Engineer: The target is an HTH hxlR-type domain-containing protein: MNSYTDAIKMQVNKKKSTGSRPEVPVAQRRPRVDSIERVLSQVGDAWTFLILREAFFGVRRFDQFQTTLAAAPNILTDRLKKLVANGLLQRHQYLERPPRFEYGLTEKGVDLYPAIVLLMRWGDRWLDEDKGPPLVLMHRPCGKVSQPVLVCDQCAEPINARDMDWKPGPGAEPSVSAMA

The starting nanobody, numbered sequentially rather than by an antibody scheme, is: QVQLQESGGGLVQAGGSLRLSCAASGNTSRINEYGWYRQAPGKERELVASIFSDGIIDYADSVKGRFTISRDNAKNTVYLQMNSLKPEDTAVYYCAAELKRGIGGIYDFENLYDYWGQGTQVTVSS

The predicted pose of the binder on its target:
């Protein structure tokens, strides 16, 4: 039952302390809580995510993306630009006059695939309309249909949100924690 | 394995027409894209037209409106209809094929095409 969406949170201090005085100090913006906010800055738009999915299926030219996604050209242009600037796609010129480009995954972009698979499995479970998965993954090294799972790297047990705690890591902002 | 064989080249006067054919044989079911390329003496090979298995077609601007790429899936053949030919269209024309990648394949754009034909000469006299 537990889904990976329950394990991922953006932790934002939603309340500011307000005193009764006109010059109540505004709390300092708390530090970045985790990397999810940074991930969303790169792929948090629906179009960027769908472009990446199509790139995983080998789509590489603007007209292919446009036909498959039915996206407005200005939106598609902007989102491809963002994905290239963030290093998730690479751009290659295939015509010179005028210049025309095609796009492919980088290693950074390919590294998102396991997360995309976990989202797909969640969708297969909760959004399948009683029809079963629309797409079945084959794991080529073992030759079998695969339902990939996320496991703990220390004990190999499946990840369950109810079994997870957290603490600040080395990337946490130290100023707030040190004052406690 | 896929083999590509071009035909239909030759000598033609400016303003004339030629139709190039690229017959594909072997395991053609995995082909994602066919491309026509050309190379004039002393110049780099350049894309002329491409057709993807999903039906998307692209043309170099220098040939748009004059050239038409098409395919006949029953014959595993791709055509390049070349109309209103100009002396600058003189080149060796090559057929190329790209195979479908697996999920998450990283493209090597310097070696994108898996198979190439031998080329066919097109000469347009002024």
């Amino acid at each position: 039952m537990n889904s990976y969406t329950d394990a991922i949170k953006m932790q934002v201090n939603k309340k500011k302390s307000t005193g009764s005085r006109p010059e109540v100090p505004v709390a300092q913006r708390r530090p970045r809580v985790d990397s999810i906010e940074r991930v969303l800055s790169q792929v948090g738009d629906a179009w960027t995510f769908l472009i990446l999915r199509e790139a995983f299926f080998g789509v590489r030219r603007f007209d292919q993306f446009q036909t498959t996604l039915a996206a407005a050209p200005n939106i598609l242009t902007d989102r491809l630009k963002k994905l290239v600037a963030n290093g998730l796609l690479q751009r290659h010129q295939y015509l010179e006059r005028p210049p025309r480009f095609e796009y492919g995954l980088t290693e950074k972009g390919v590294d998102l695939y396991p997360a995309i698979v976990l989202l797909m499995r969640w969708g297969d479970r909760w959004l399948d309309e009683d029809k079963g998965p629309p797409l079945v993954l084959m794991h080529r090294p073992c030759g079998k249909v695969s339902q990939p799972v996320l496991v703990c790297d220390q004990c190999a047990e499946p990840i369950n949100a109810r079994d997870m705690d957290w603490k600040p890591g080395p990337g946490a902002e130290p100023s707030v924690s040190a004052m406690a | 394995q896929v083999q590509l064989q071009e035909s239909g080249g030759g000598l033609v006067q400016a303003g004339g027409s030629l139709r190039l054919s690229c017959a594909a044989s072997g395991n053609t079911s995995r082909i994602n894209e066919y491309g026509w390329y050309r190379q004039a003496p002393g110049k780099e090979r350049e894309l002329v037209a491409s057709i993807f298995s999903d039906g998307i077609i692209d043309y170099a601007d220098s040939v748009k409106g004059r050239f038409t790429i098409s395919r006949d899936n029953a014959k595993n053949t791709v055509y390049l209809q070349m109309n209103s030919l100009k002396p600058e269209d003189t080149a060796v024309y090559y057929c190329a094929a790209e195979l479908k990648r697996g999920i998450g394949g990283i493209y090597d754009f310097e070696n994108l095409y898996d198979y190439w034909g031998q080329g066919t000469q097109v000469t347009v006299s002024s």

Analyst: All structures and binding effects here are computational predictions, with no experimental measurements behind them.

Engineer: What does D54S do in the nanobody's CDR2?

Analyst: It ranks worse than the starting design, which stays the incumbent. D54 only grazes target Q64, and the variant has no reliable pose to compare. Losing a negative charge near an arginine-bearing surface may matter, but so light a contact does not explain the result.

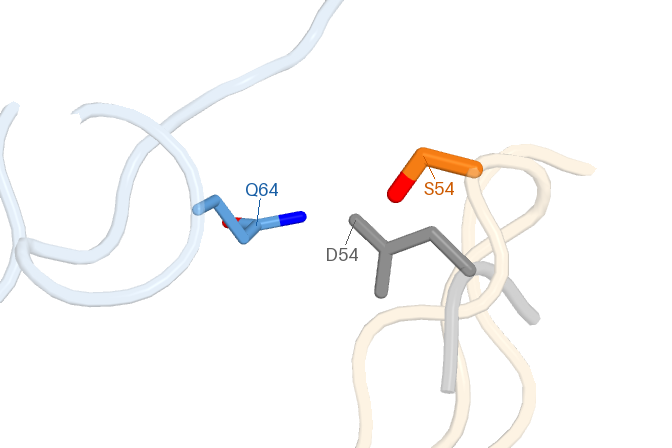
D54S beside target Q64, with the old side chain in gray, the new one in orange and the target in blue. In every panel, a dashed line is a polar contact in that particular model; some don't hold up in repeat predictions, and the text doesn't count them.

Engineer: What about F109P in CDR3?

Analyst: Predicted binding is essentially unchanged, so the incumbent stays. The phenylalanine lies against target Q90, H92, E102 and G104, on the strands, whereas proline reaches only H92. Binder Y107 picks up contacts with Q90, H92 and E102, which may compensate, although its hydrogen bond to target G58 is lost, as is that from binder S50 to target R61.

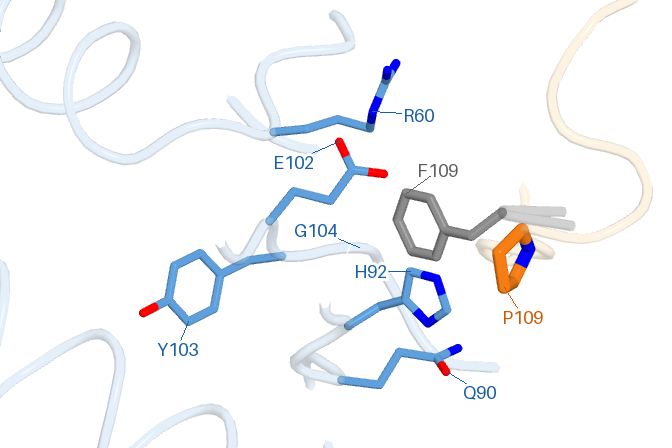
F109P with target Q90, H92, E102 and G104.

Engineer: How does F52V+D54L+Y107R fare?

Analyst: Predicted affinity decreases, and the variant cannot be placed with confidence. In the incumbent, F52 in CDR2 rests on target R60, R61 and Q64, while Y107 in CDR3 lies against R60 and hydrogen-bonds to the target's G58 backbone. Shrinking one ring, replacing the other with a cation and removing the D54 charge could each suit these arginines poorly.

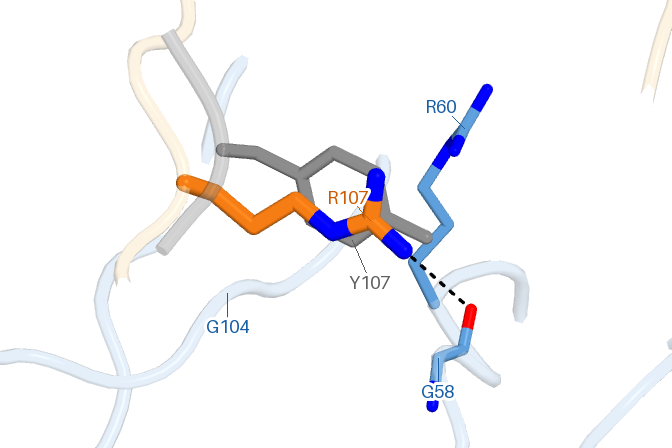
Y107R with target G58, R60 and G104.

Engineer: And F52L alone?

Analyst: It ranks about the same and is not kept. Leucine holds on to target Q64 but loses R60 and R61, suggesting that the ring's contact with them is dispensable. Elsewhere, binder Y59 and D61 give up their bonds to target R100, and D61 forms a backbone hydrogen bond with target R97.

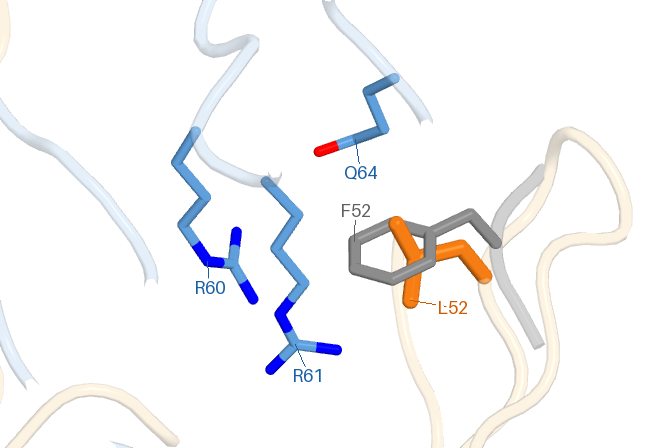
F52L with target R60, R61 and Q64.

Engineer: What happens with E33D+Y59F+L112D?

Analyst: Predicted binding is greatly reduced, with no dependable pose. E33 in CDR1 originally forms salt bridges with target R60 and R61, and L112 in CDR3 leans on R60. Aspartate shortens the first side chain and puts a charge in place of the second's hydrophobic surface; either might be costly. Binder Y59 bonds to target R100 through its backbone, which phenylalanine retains, but its role cannot be separated out.

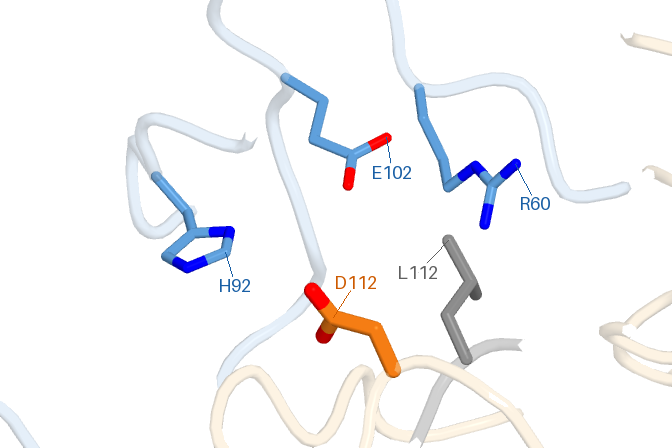
L112D with target R60, H92 and E102.

Engineer: How about F52L+G102P+F109W?

Analyst: The ranking hardly moves, and the starting design remains the incumbent. In CDR3, P102 settles against target R140, which glycine only brushed. W109 gives up target Q90 but adds R60 and Y103. Meanwhile L52 touches only target Q64, and the bonds from binder Y59 and D61 to target R100 disappear again. Gains and losses may cancel.

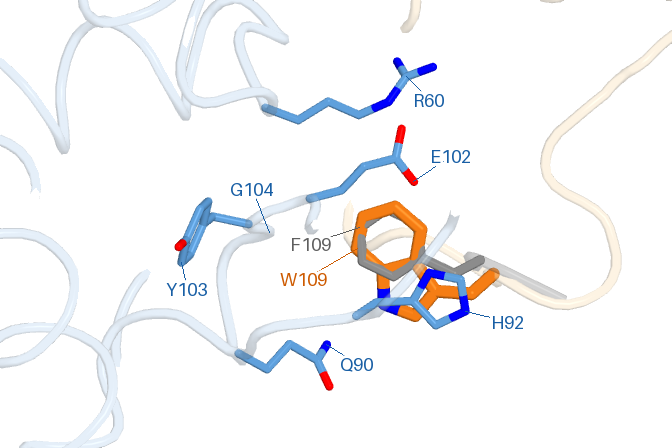
F109W with target R60, Q90, H92, E102, Y103 and G104.

Engineer: What comes of F52L+I56T+L99E?

Analyst: Predicted affinity stays about level, so nothing is carried forward. In CDR2, I56 contacts target D63 and Q64, while the smaller, more polar threonine keeps only Q64, as does L52. Binder position 99 makes no lasting target contact as either residue. This combination seems to tolerate lighter packing by CDR2.

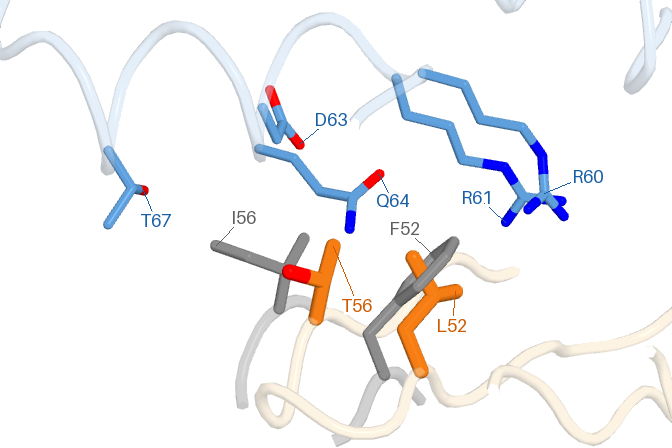
F52L+I56T with target R60, R61, D63, Q64 and T67.

Engineer: What does G102W do?

Analyst: It is predicted to destabilize the complex severely. The glycine sits just within reach of target F56 and R140, and the tryptophan variant yields no trustworthy pose. There may be too little room for an indole, or the loop may need a backbone shape that tryptophan disfavors.

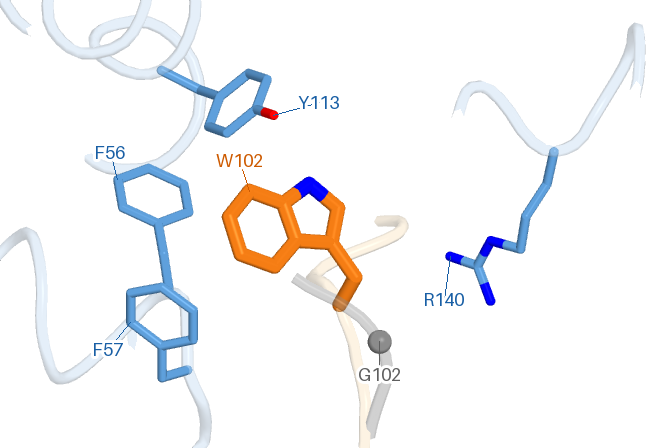
G102W with target F56, F57, Y113 and R140.

Engineer: And N32D+G102D+F109L?

Analyst: This variant ranks far worse, and its placement is uncertain. N32 in CDR1 only skims target R60 in the incumbent. D102 would bring a charge close to target F56, and L109 removes a ring from the target's strands. Since proline was tolerated at binder position 109, ring loss alone seems an unlikely cause, but no mutation is isolated here.

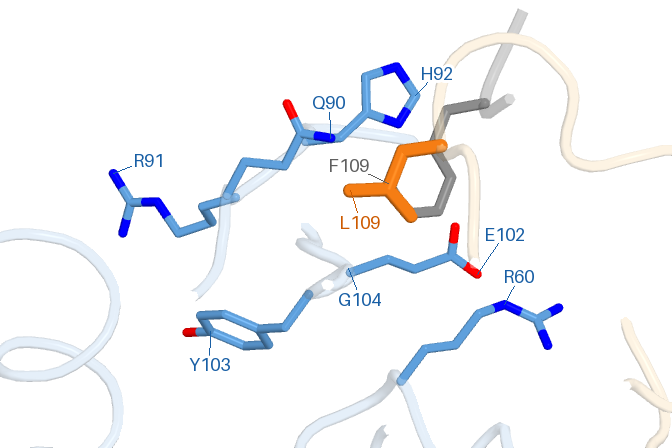
F109L with target Q90, H92, E102 and G104.

Engineer: What about G102P by itself?

Analyst: Predicted affinity increases greatly, and this variant becomes the incumbent. Proline turns glycine's glancing contact with target R140 into steady packing. That is a small change for so large an effect, so its compact ring may also hold CDR3 in a suitable shape. The same mutation brought no net gain alongside F52L+F109W, so its benefit appears to depend on context.

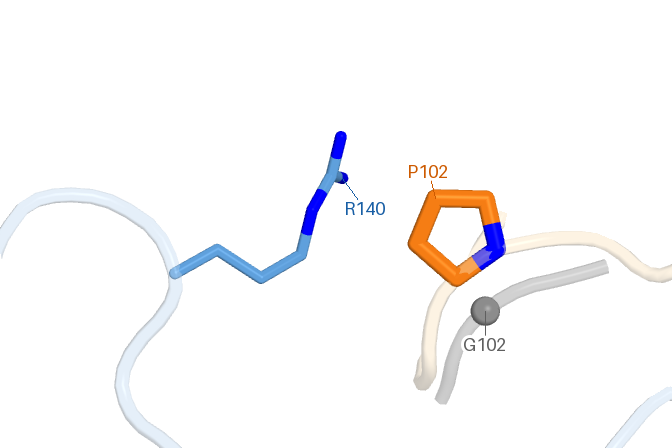
G102P with target R140.

Engineer: How does Y107R fare on that background?

Analyst: Predicted binding is sharply reduced, and no pose is convincing. The tyrosine lies against target G58 and R60 and hydrogen-bonds to the G58 backbone. Arginine would remove the aromatic ring and set a positive charge beside R60, a plausible reason for the decline.

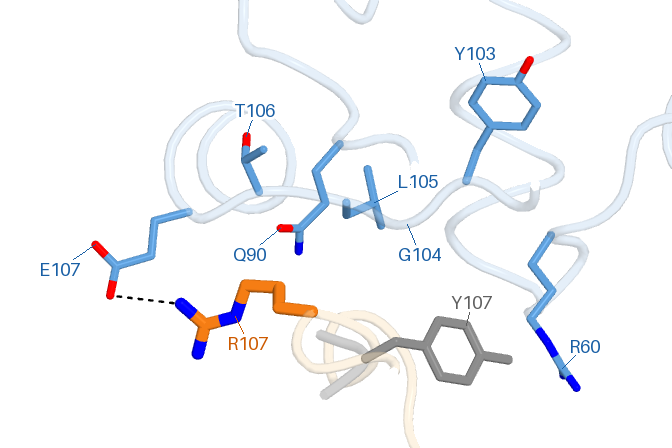
Y107R with target R60, Q90, Y103 and G104.

Engineer: What is the effect of E33S+F52L+F109W?

Analyst: It ranks roughly level with the incumbent, which is retained. Serine gives up the salt bridges to target R60 and R61, keeping only a faint touch on R60, and L52 also loses R60. Tryptophan spreads over target R60, H92, E102, Y103 and G104. Its broader surface may offset those losses; the E33 salt bridges, at least, appear unnecessary here.

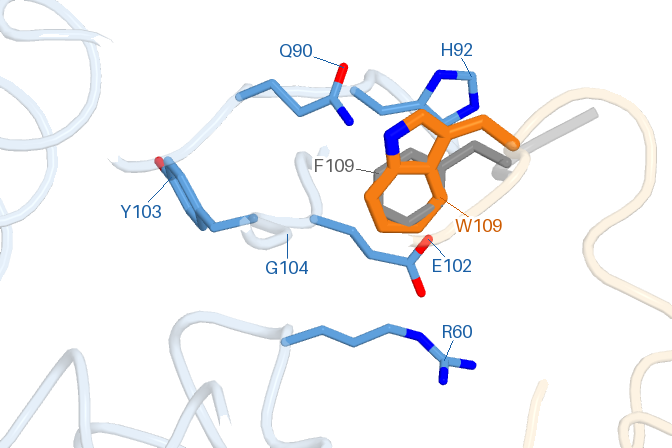
F109W with target R60, H92, E102, Y103 and G104.

Engineer: And I106V in CDR3?

Analyst: Predicted affinity decreases. Isoleucine sits against target T106, E107 and V110, where a loop leads into a helix. Valine, shorter by a carbon, keeps T106 and V110 but loses E107. Looser packing may be responsible, even though binder Y107 and F109 both gain contact with target G104.

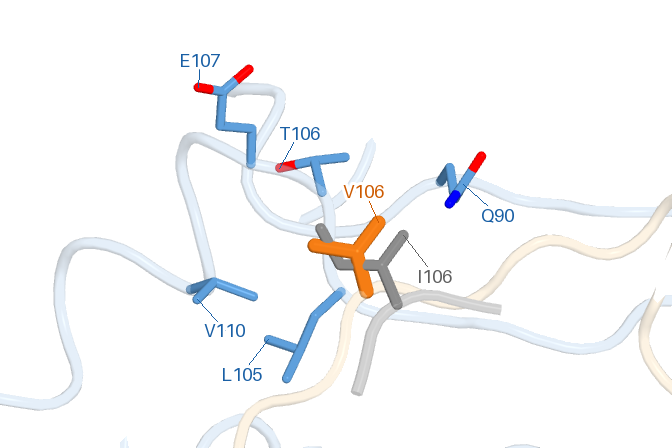
I106V with target T106, E107 and V110.

Engineer: What happens with E33S+I106V+F109W?

Analyst: Predicted binding is improved, and these mutations join G102P in the new incumbent. W109 again extends onto target R60, Y103 and G104, while S33 forgoes the salt bridges. V106 now touches target E107 instead of T106 and V110.

The wider tryptophan contact is a plausible contributor, but the credit belongs to the combination. I106V ranked worse alone, and E33S+F109W made no headway when accompanied by F52L.

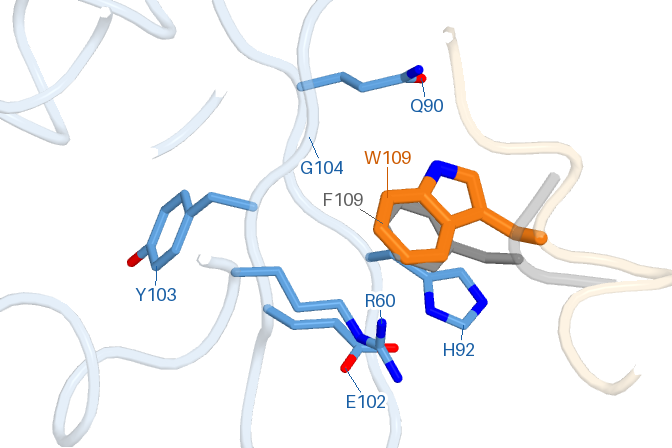
F109W amid target R60, Q90, H92, E102, Y103 and G104.

Engineer: How about I56G+D58F+W109F?

Analyst: It ranks far worse, with no reliable model of the complex. Glycine removes the side chain that meets target D63 and Q64. At position 58 in CDR2, phenylalanine can supply neither aspartate's hydrogen bond to target Y94 nor its salt bridge with R100. The ring at binder position 109 also shrinks, and any of these could contribute.

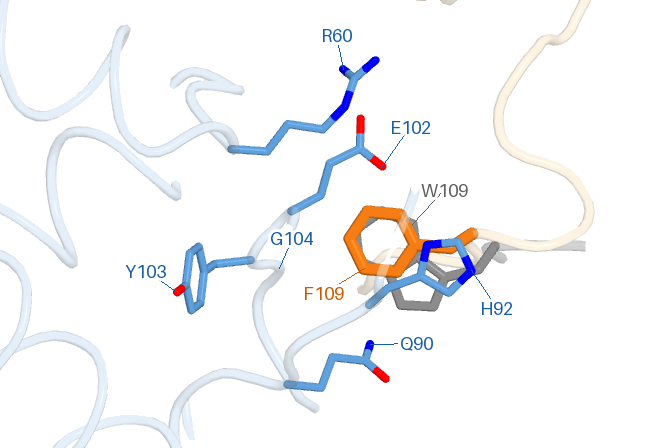
W109F with target R60, H92, E102, Y103 and G104.

Engineer: What does I56T+G105Y+Y107R do?

Analyst: The combination is predicted to destabilize the complex strongly. T56 loses target D63, and Y105 in CDR3 finds no stable contact where glycine grazed target V110. R107 preserves the hydrogen bond to the target's G58 backbone and still lies against R60, but now positive charges meet. Repulsion there would fit the decline in every variant containing Y107R.

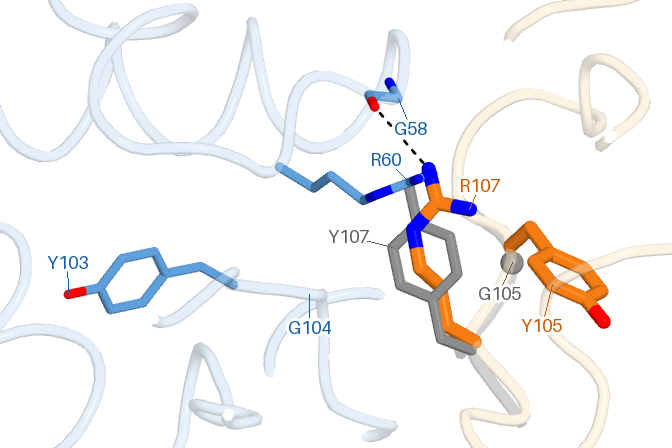
G105Y+Y107R with target G58, R60, Y103 and G104.

Engineer: And Y107A?

Analyst: Predicted affinity decreases steeply. Alanine loses the hydrogen bond to target G58 and the packing against R60 and G104. Its neighbors shift too: binder I103 leaves target F56 and Y113, and binder V106 leaves target E107. Since alanine adds no charge, the tyrosine itself seems to matter, perhaps by bracing CDR3 against the target.

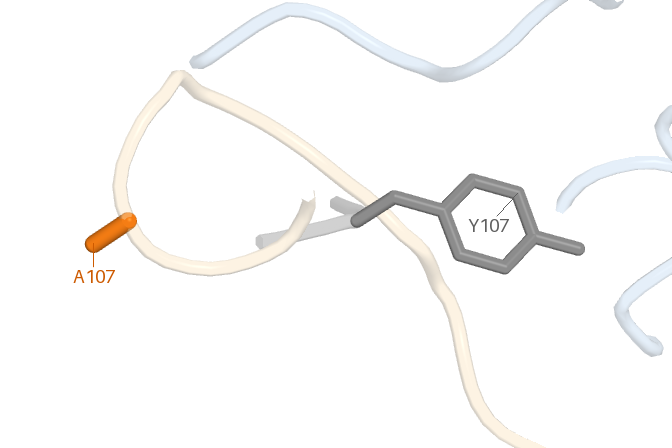
Y107A with the old binder laid onto the new pose, and no target residue close enough to be drawn.

Engineer: Which design is best overall?

Analyst: The one carrying E33S+G102P+I106V+F109W. It ranks far better than the start, and its predicted interface is moderately confident. Its sequence is: QVQLQESGGGLVQAGGSLRLSCAASGNTSRINSYGWYRQAPGKERELVASIFSDGIIDYADSVKGRFTISRDNAKNTVYLQMNSLKPEDTAVYYCAAELKRPIGGVYDWENLYDYWGQGTQVTVSS

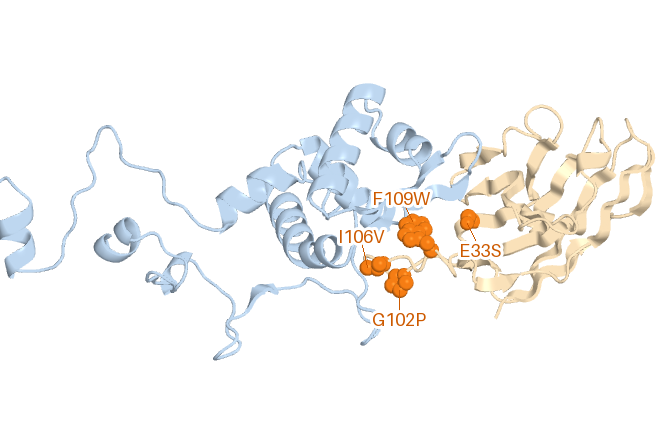
The whole final complex, with the target in pale blue, the binder in pale orange and the side chains that differ from the start as orange spheres.

Engineer: What does this target want from a binder?

Analyst: The predictions favor a CDR3 with proline at 102, against target R140, and tyrosine at 107, against target R60 and bonded to the G58 backbone. Single mutations support these choices most clearly. Binder I103 supplies hydrophobic contact with target F56, F57 and Y113, though it was never varied. A broad tryptophan at 109 covers the target's strands, but it is favored only together with S33 and V106; as a lone choice, isoleucine is preferred at 106.

In CDR2, the best design has hydrophobic F52 and I56 around target Q64, with smaller replacements tolerated in some variants. Aspartate is favored over serine at 54. Acidic binder residues pair with the target's arginines, D58 and D61 with R100 and E98 with R60, although their individual worth is untested and the E33 salt bridges could be spared.

The predictions argue against tryptophan at binder position 102 and against arginine or alanine at 107. With less certainty, because they came in combinations, they also disfavor aspartate at 102 or 112 and the joint loss of I56 and D58.